# Reshaping a nanobody against an S23 ribosomal protein

The target was an S23 ribosomal protein from Bacteroidota: MQSFRDLNCWKEARVFRNLMFELSKSFPVEENYRLVDQLVRSSRGITAAIAEGHGRYHYQENIRYCRVARGSLEETLDHLITALDCRYIAQEQLENYEKHYNTILALLNGYISYLKKRKEN

The starting binder was a nanobody: EVQLVESGGGVVQPGGSLRLSCAASGFTISSRTMYWYRQAAGIERELIASITSGGLTWYVDSVKGRFTISRDNSENTMYLQMNSLRAEDTGLYYCATPDYFNPPGNNVWGQGTLVTVSS

Predicted complex (target, then binder):
Amino acid sequence: MQSFRDLNCWKEARVFRNLMFELSKSFPVEENYRLVDQLVRSSRGITAAIAEGHGRYHYQENIRYCRVARGSLEETLDHLITALDCRYIAQEQLENYEKHYNTILALLNGYISYLKKRKEN
Amino acid sequence: EVQLVESGGGVVQPGGSLRLSCAASGFTISSRTMYWYRQAAGIERELIASITSGGLTWYVDSVKGRFTISRDNSENTMYLQMNSLRAEDTGLYYCATPDYFNPPGNNVWGQGTLVTVSS
């Protein structure tokens, strides 16, 4: 049985979530229960939703959780834009993080498409 | 069609250097995570280096400090600079990238380029 750890979308999301954790350490201490908490939660939500969907019985349930993961990915980008607006990160940093976001989005969409094809069979 | 073609392998003495190239077609190399794998005779392929679309690099401990992954977007080519080569670095070197159409863990692979480190 293939582990969720073998999924390309999970592998990329894991790198991104760990990058978000490291980034959050640079935010002011006043943000610990605000932006830090939000960024860490949303980014960890990406990998958690992918893993949970993989453990589901039906392809449609798996697809549903992949869409939840996609929503958490979008939320994480919003928090990064907030970090830019607060001047915690530079525009160049946001652009580099957005490259990770685009890669994960493409892999998630590809995985959803794969699951839809498998469901029809 | 996504394709990867490695080149730059050869025979070198211990302590020598080589630069491997991985020419990509069918996608922009900076848009995906790129991998270098190594396969010694009789052993499964081992991930030795990666570079994410955002530029984050990773190396297995056995090559850290000796190998450097990089890319040149104008040439759509990834490189592996290998310095201080050792006999245990001998093997077939593959570049790879995630396959977006055939998840859940498939890669697109090149054909491999052979590196022989002999004294």
């Amino acid at each position: 049985m293939q582990s969720f750890r073998d999924l390309n979308c999970w592998k990329e999301a894991r790198v991104f979530r760990n990058l978000m954790f490291e980034l959050s350490k640079s935010f002011p201490v006043e943000e610990n229960y605000r932006l830090v908490d939000q960024l860490v939660r949303s980014s960890r939500g990406i990998t958690a939703a992918i893993a949970e969907g993989h453990g589901r019985y039906h392809y449609q349930e798996n697809i549903r959780y992949c869409r939840v993961a996609r929503g958490s990915l979008e939320e994480t980008l919003d928090h990064l834009i907030t970090a830019l607006d607060c001047r915690y990160i530079a525009q160049e940093q946001l652009e580099n993080y957005e490259k990770h976001y685009n890669t994960i989005l493409a892999l998630l969409n590809g995985y959803i498409s794969y699951l839809k094809k498998r469901k029809e069979n | 069609e996504v394709q990867l073609v490695e080149s730059g392998g050869g025979v070198v003495q211990p302590g020598g250097s080589l630069r491997l190239s991985c020419a990509a077609s069918g996608f922009t190399i900076s848009s995906r995570t790129m991998y270098w794998y190594r396969q010694a005779a009789g052993i499964e392929r081992e991930l030795i280096a990666s570079i994410t679309s955002g530029g984050l690099t990773w190396y297995v401990d056995s090559v850290k400090g000796r190998f450097t992954i990089s890319r040149d977007n104008s040439e759509n080519t990834m490189y592996l600079q290998m310095n201080s080569l050792r006999a245990e670095d001998t093997g077939l070197y593959y570049c790879a990238t995630p396959d977006y159409f055939n998840p859940p863990g498939n890669n697109v692979w090149g054909q491999g380029t052979l590196v022989t480190v002999s004294s």

The site was mostly helical. The binder's CDR1 and CDR2 loops met target E12, K99, H100 and T103, while CDR3 lay against target L7, N8, A106, L107, Y111 and Y114. Numbering runs sequentially along each chain, not by an antibody scheme.

All structures and outcomes here are computed predictions, and real binding may differ. Each round changed the best design so far, called the template, and only improvements were kept.

## Round 1: N107→T

Binder N107, in CDR3, only grazed target N8. All told, the N107→T variant was predicted to bind more weakly. It had no reliable placement on the target, and so faint an original contact does not explain the loss.

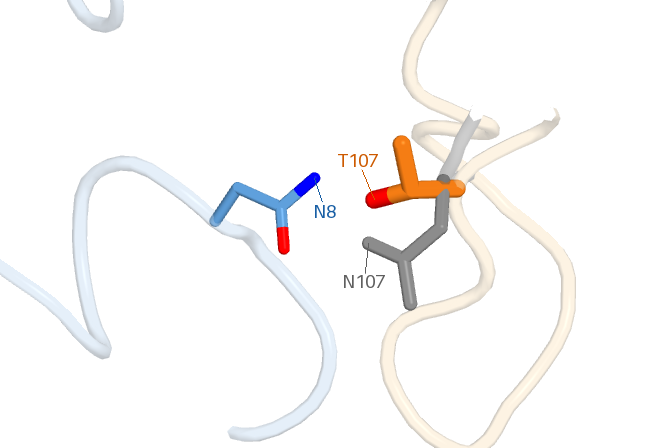
N107→T beside target N8, with the old side chain gray, the new one orange and the target blue. In every panel, a dashed line is a polar contact in that particular model; the text follows the consensus of the predictions, so the two can differ.

## Round 2: S53→Y and G105→Y

In CDR2, S53 rested against target K99 and hydrogen-bonded to its backbone and to target T103. In CDR3, G105 brushed target Q2, D6 and N8. Carrying both tyrosines, the modelled complex appeared less stable than the template. Its geometry was uncertain, but either ring may have crowded a spot suited to a small residue.

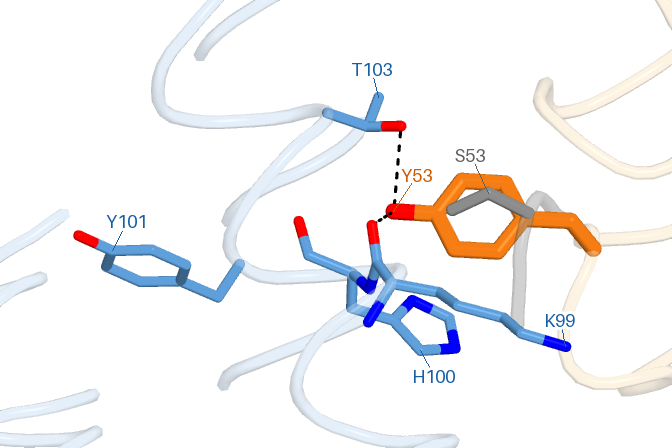
S53→Y with target K99, H100, Y101 and T103.

## Round 3: S31→Q and N106→S

Binder S31 (CDR1) and N106 (CDR3) made backbone hydrogen bonds to target T103 and N8, respectively. When both changes entered the template, predicted binding weakened. No clear arrangement emerged, and since the original bonds used the backbone, they do not show why these side chains would matter.

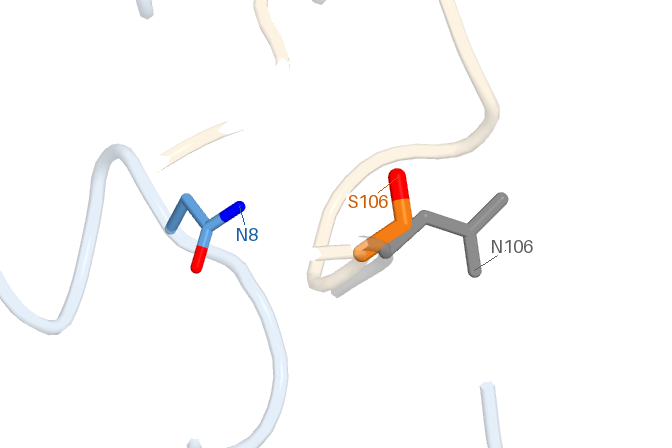
N106→S next to target N8.

## Round 4: T52→Q

T52, in CDR2, sat against target H100 and hydrogen-bonded to it. With T52→Q, the computed complex seemed more loosely bound. The new contacts were unresolved, though glutamine's polar group may reach too far for such a close neighbour.

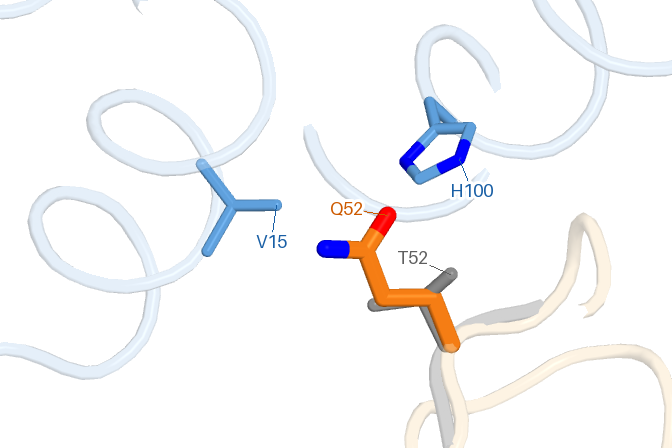
T52→Q overlaid on the template's pose, near target V15 and H100.

## Round 5: S53→D and N106→S

Binder S53 bonded to target K99 and T103, and the backbone of binder N106 to target N8. The two changes rendered the nanobody a less potent binder in the prediction, with no settled position. Aspartate might seem a natural partner for lysine, but the serine had bonded to that lysine's backbone. Neither change can be blamed alone.

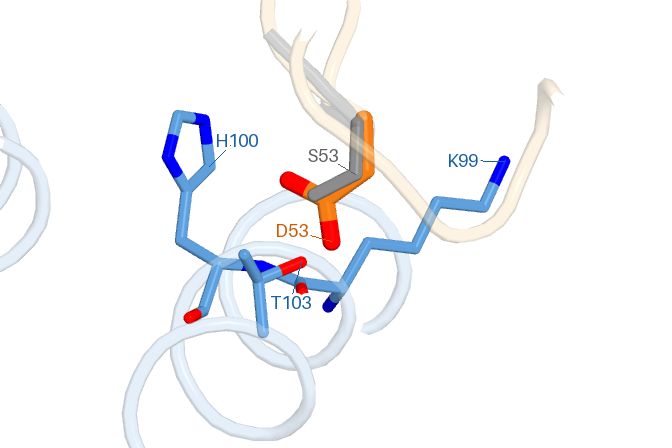
S53→D overlaid on the template's pose, with target K99, H100 and T103.

## Round 6: P103→G and N106→H

In CDR3, P103 lightly touched target Y114, while N106 made its backbone bond to target N8. All told, this variant was expected to bind more weakly. Its placement was unclear, and trading rigid proline for flexible glycine may have loosened the loop.

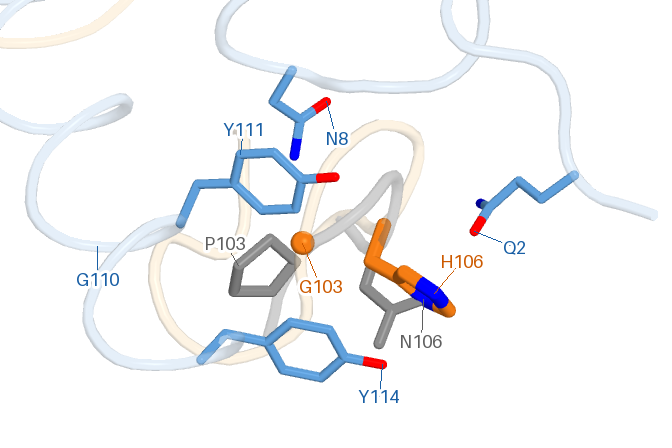
P103→G and N106→H on the template's pose, with target Q2, N8, G110, Y111 and Y114.

## Round 7: P103→W

Binder P103, at the edge of target Y114, now changed alone. Carrying P103→W, the predicted complex appeared less stable than the template. No dependable contacts emerged for the tryptophan. With the glycine result, this suggests that proline helped by shaping the loop.

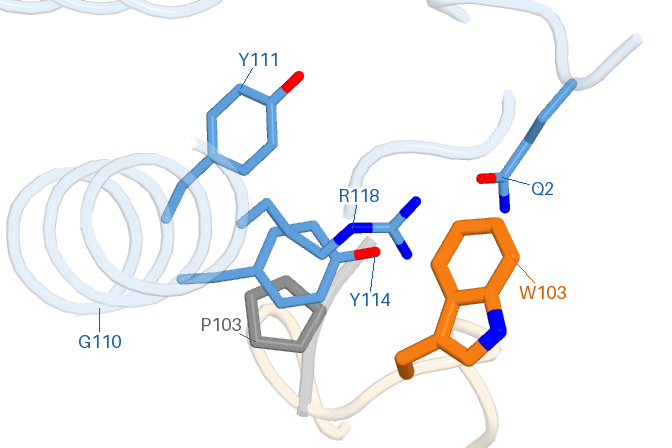
P103→W on the template's pose, near target Y111, Y114 and R118.

## Round 8: F101→R

F101, in CDR3, had no consistent contact with the target. When F101→R was introduced, modelled binding weakened and the binding position became uncertain. Interface contacts offer no explanation.

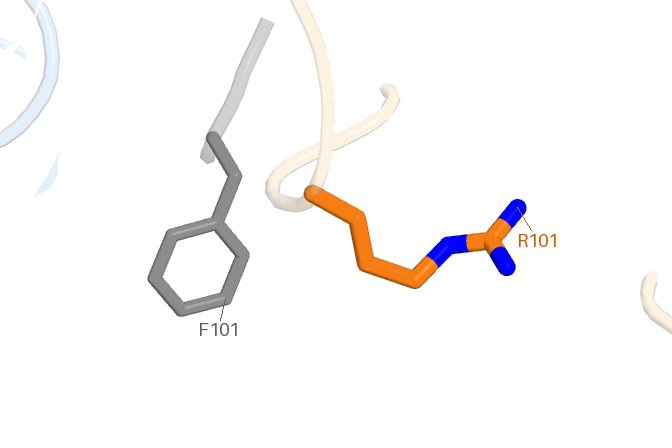
F101→R, with no target residue close enough to draw.

## Round 9: T52→L

Binder T52 offered target H100 both close packing and a hydrogen bond. With T52→L, the modelled complex seemed more loosely bound. The variant could not be placed reliably. Leucine, like glutamine, is larger than threonine and lacks its hydroxyl, so either difference may have mattered.

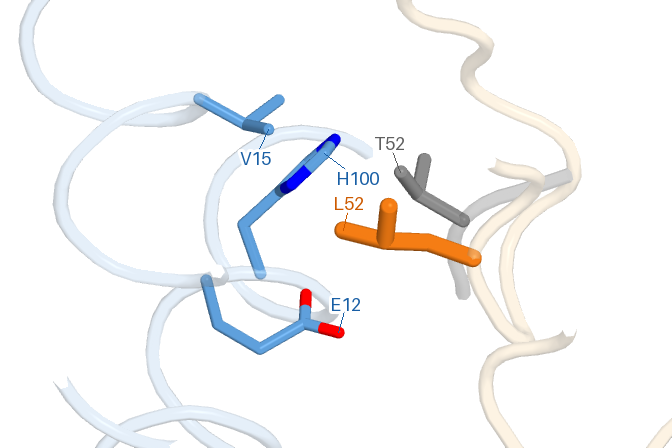
T52→L among target E12, V15 and H100.

## Round 10: T33→N and G105→A

T33, in CDR1, hydrogen-bonded to target E12, and binder G105 skimmed target Q2, D6 and N8. Together, the changes lowered the binder's predicted binding potency and left its pose undefined. Asparagine may have missed the glutamate, or alanine may have restricted a turn that needed glycine.

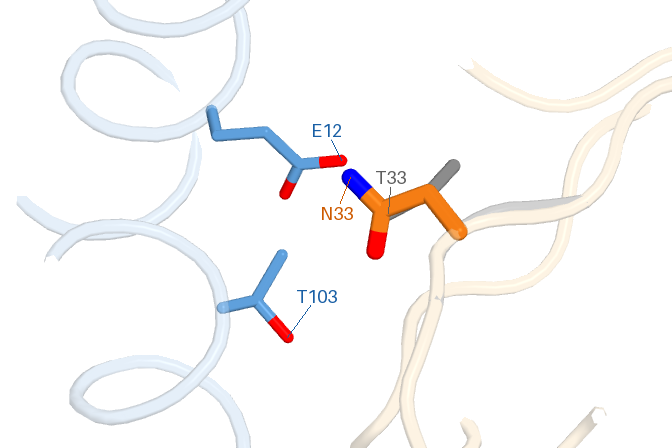
T33→N on the template's pose, with target E12 and T103.

## Round 11: Y35→G and N107→Q

Binder Y35 (CDR1) and N107 made only glancing contact with target E12 and N8, respectively. All told, the variant was computed to bind more weakly. No trustworthy pose showed why, though removing a whole aromatic ring may have cost the loops some support.

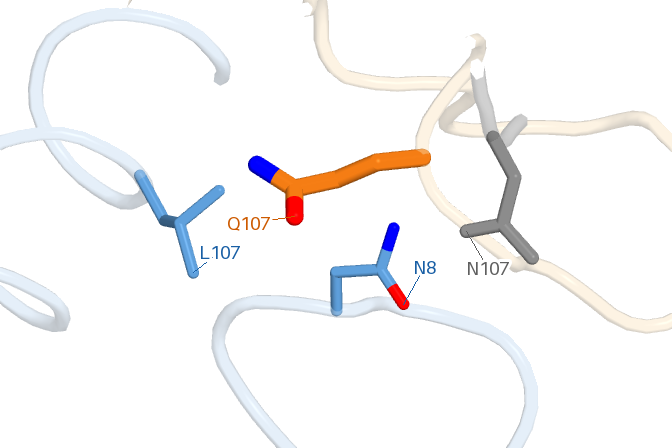
N107→Q near target N8 and L107.

## Round 12: T57→K and P104→V

T57, in CDR2, had no regular target partner. P104, in CDR3, nestled against target L7, Y111 and Y114 and shared a backbone-to-backbone hydrogen bond with target N8. Carrying both changes, the predicted complex appeared more stable, and this variant became the template.

Binder K57 only grazed target L19. Binder V104 kept the two tyrosines, whose rings suit a compact hydrophobic side chain, but gave up the other contacts.

The nanobody also shifted. Its T33 now pressed against target E12, its Y35 hydrogen-bonded to that glutamate, and its S50 met target V15. Hydrogen bonds from binder S31, T52 and S53 to target T103, H100 and K99, respectively, disappeared. The gain may reflect this reseating, and neither change can claim it alone.

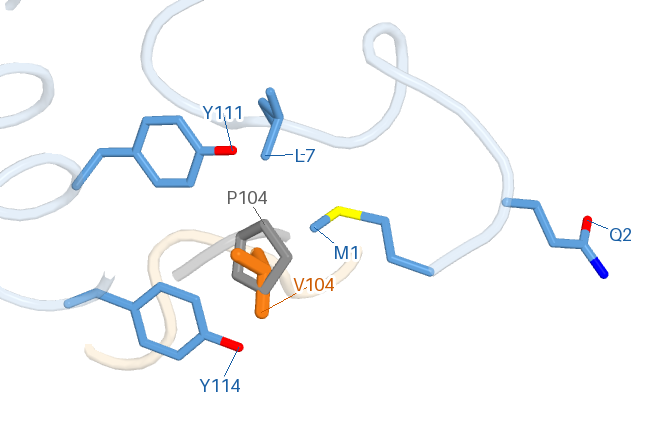
P104→V with target M1, Q2, L7, Y111 and Y114.

## Round 13: R32→Y

R32, in CDR1, made no lasting target contact. When R32→Y entered the new template, predicted binding weakened. The variant found no definite position, and the contacts leave the cause open.

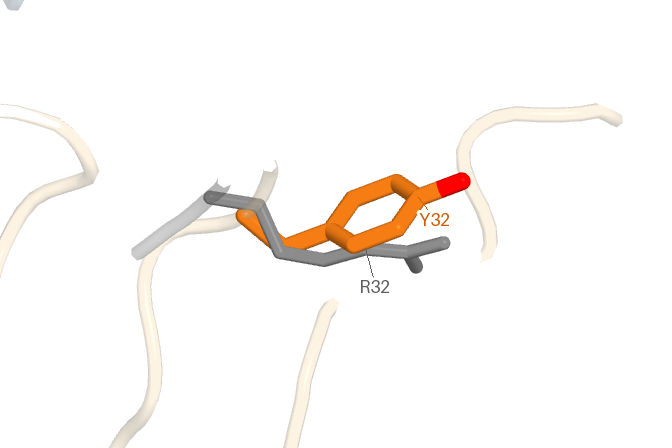
R32→Y, with no target residue within drawing range.

## Round 14: G54→I

The backbone of G54, in CDR2, hydrogen-bonded to target N96. With G54→I, the computed complex seemed far more loosely bound. Its arrangement was unresolved. Glycine allows backbone angles that other residues resist, so isoleucine may have distorted the turn.

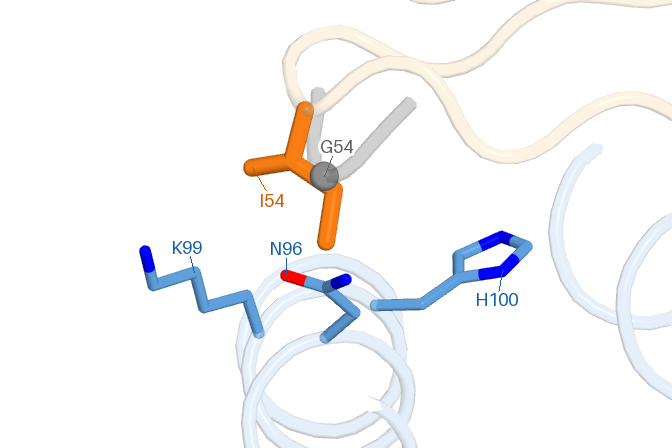
G54→I beside target N96, K99 and H100.

## Round 15: T52→S and Y100→L

Binder T52 still leaned on target H100, and Y100, in CDR3, lay against target L107. The pair of changes rendered the nanobody a far less potent binder in the model, without a dependable pose. Both side chains shrank, so lost packing at either spot is plausible.

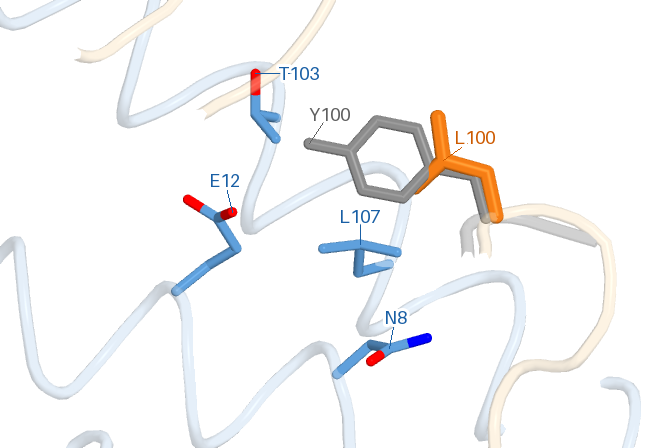
Y100→L with target N8, E12, T103 and L107.

## Round 16: N107→A

In the shifted pose, binder N107 touched target K11 and hydrogen-bonded to it. All told, the N107→A variant was predicted to bind more strongly, and it became the template. Alanine made no persistent target contact, so the contacts do not explain the gain. The asparagine's bond was apparently dispensable.

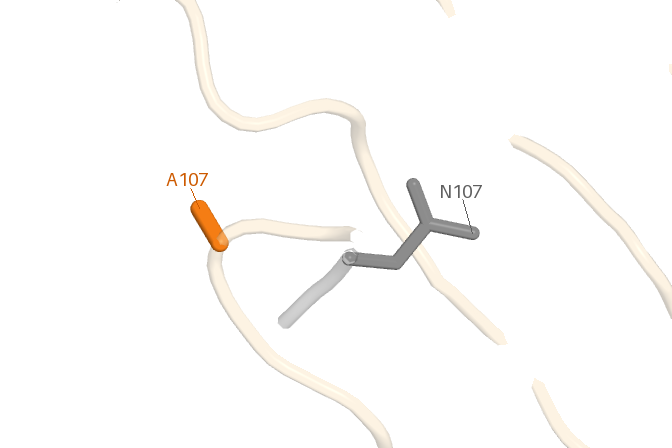
N107→A, with the old binder overlaid on the new pose and no target residue close enough to draw.

## Round 17: G54→R and P103→N

Binder G54 now just brushed target N96 and K99. Binder P103 lay against target Y111 and Y114 and shared a backbone hydrogen bond with target N8. Carrying both changes, the modelled complex appeared far less stable than the template. New contacts could not be assigned, but the loss fits the idea that this glycine and proline shaped their loops.

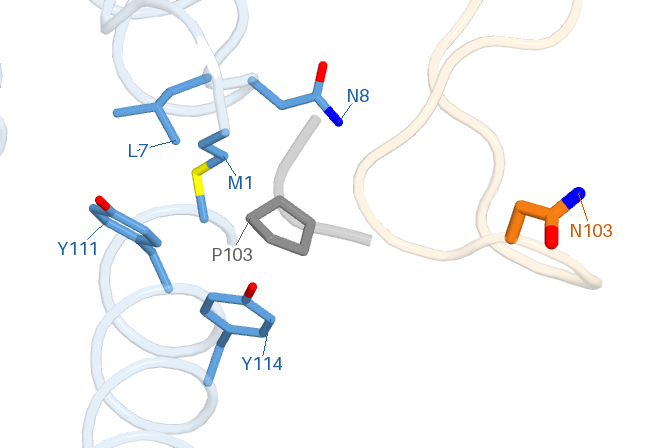
P103→N on the template's pose, with target M1, L7, N8, Y111 and Y114.

## Round 18: P98→S and A107→T

In CDR3, P98 made slight contact with target N8 and E12, while A107 had no steady partner. When both changes were introduced, predicted binding improved greatly, and they were kept.

Binder S98 hydrogen-bonded to target N8 and K11, and binder T107 to target D6 and K11. Binder Y100 gained packing against target N8 and a hydrogen bond to target E12, while binder V104 formed a backbone bond with target N8. In exchange, the binder lost T33's packing and Y35's bond at target E12, plus W58's packing at target L19.

Short hydroxyl side chains probably suited this polar patch because they can both donate and accept hydrogen bonds. Threonine at binder position 107 had fared worse in round 1, so any benefit from it may depend on binder S98 or the shifted pose.

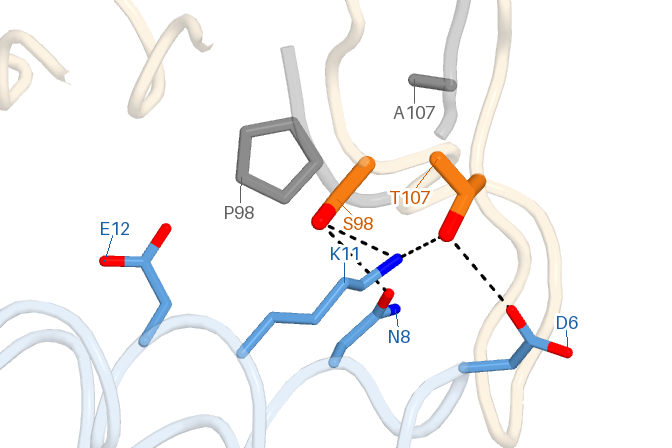
P98→S and A107→T with target D6, N8, K11 and E12.

## What this target wants from a binder

The best design carried T57→K, P98→S, P104→V and N107→T, and was predicted to bind far better than the start, with a well-defined interface: EVQLVESGGGVVQPGGSLRLSCAASGFTISSRTMYWYRQAAGIERELIASITSGGLKWYVDSVKGRFTISRDNSENTMYLQMNSLRAEDTGLYYCATSDYFNPVGNTVWGQGTLVTVSS

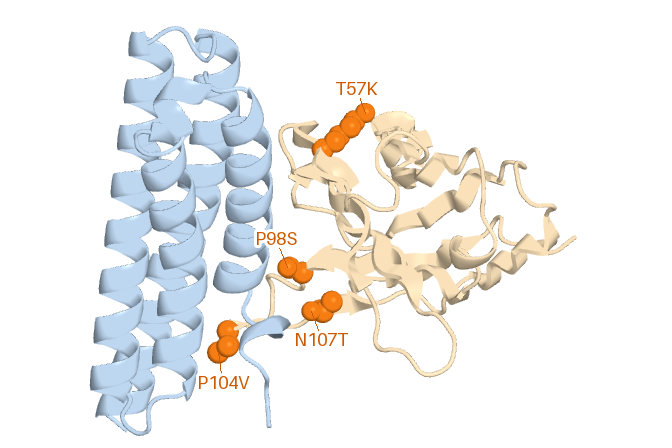
The final complex, with the target pale blue, the binder pale orange and changed side chains as orange spheres.

The predictions favor a CDR3 that serves two kinds of surface. At the polar patch of target D6, N8 and K11, they favor small hydroxyl residues, binder S98 and T107 together, backed by backbone bonds from binder residues 104 to 106. Against target Y111 and Y114, they favor compact nonpolar residues, binder P103 and V104. Binder Y100 bridged the two chemistries, lying against target L107 while bonding to target E12.

Outside CDR3, the predictions favor keeping threonines at binder 33 and 52, facing target E12 and H100. Larger binder side chains supplied packing: Y35 against target V15, L56 against target L19, N96 and Y97, and W58 against target N18. Framework residues E44 and K64 formed salt bridges with target R5 and E22, although binder D61 and K64 also sat near like charges, target E22 and K25.

The predictions argue against enlarging binder T52 or replacing binder G54 or P103, and even binder R32 and F101, which lacked steady contacts, did not tolerate the swaps tried. Evidence against altering binder S53, Y100, G105 and N106 is less direct, because those changes came only in pairs.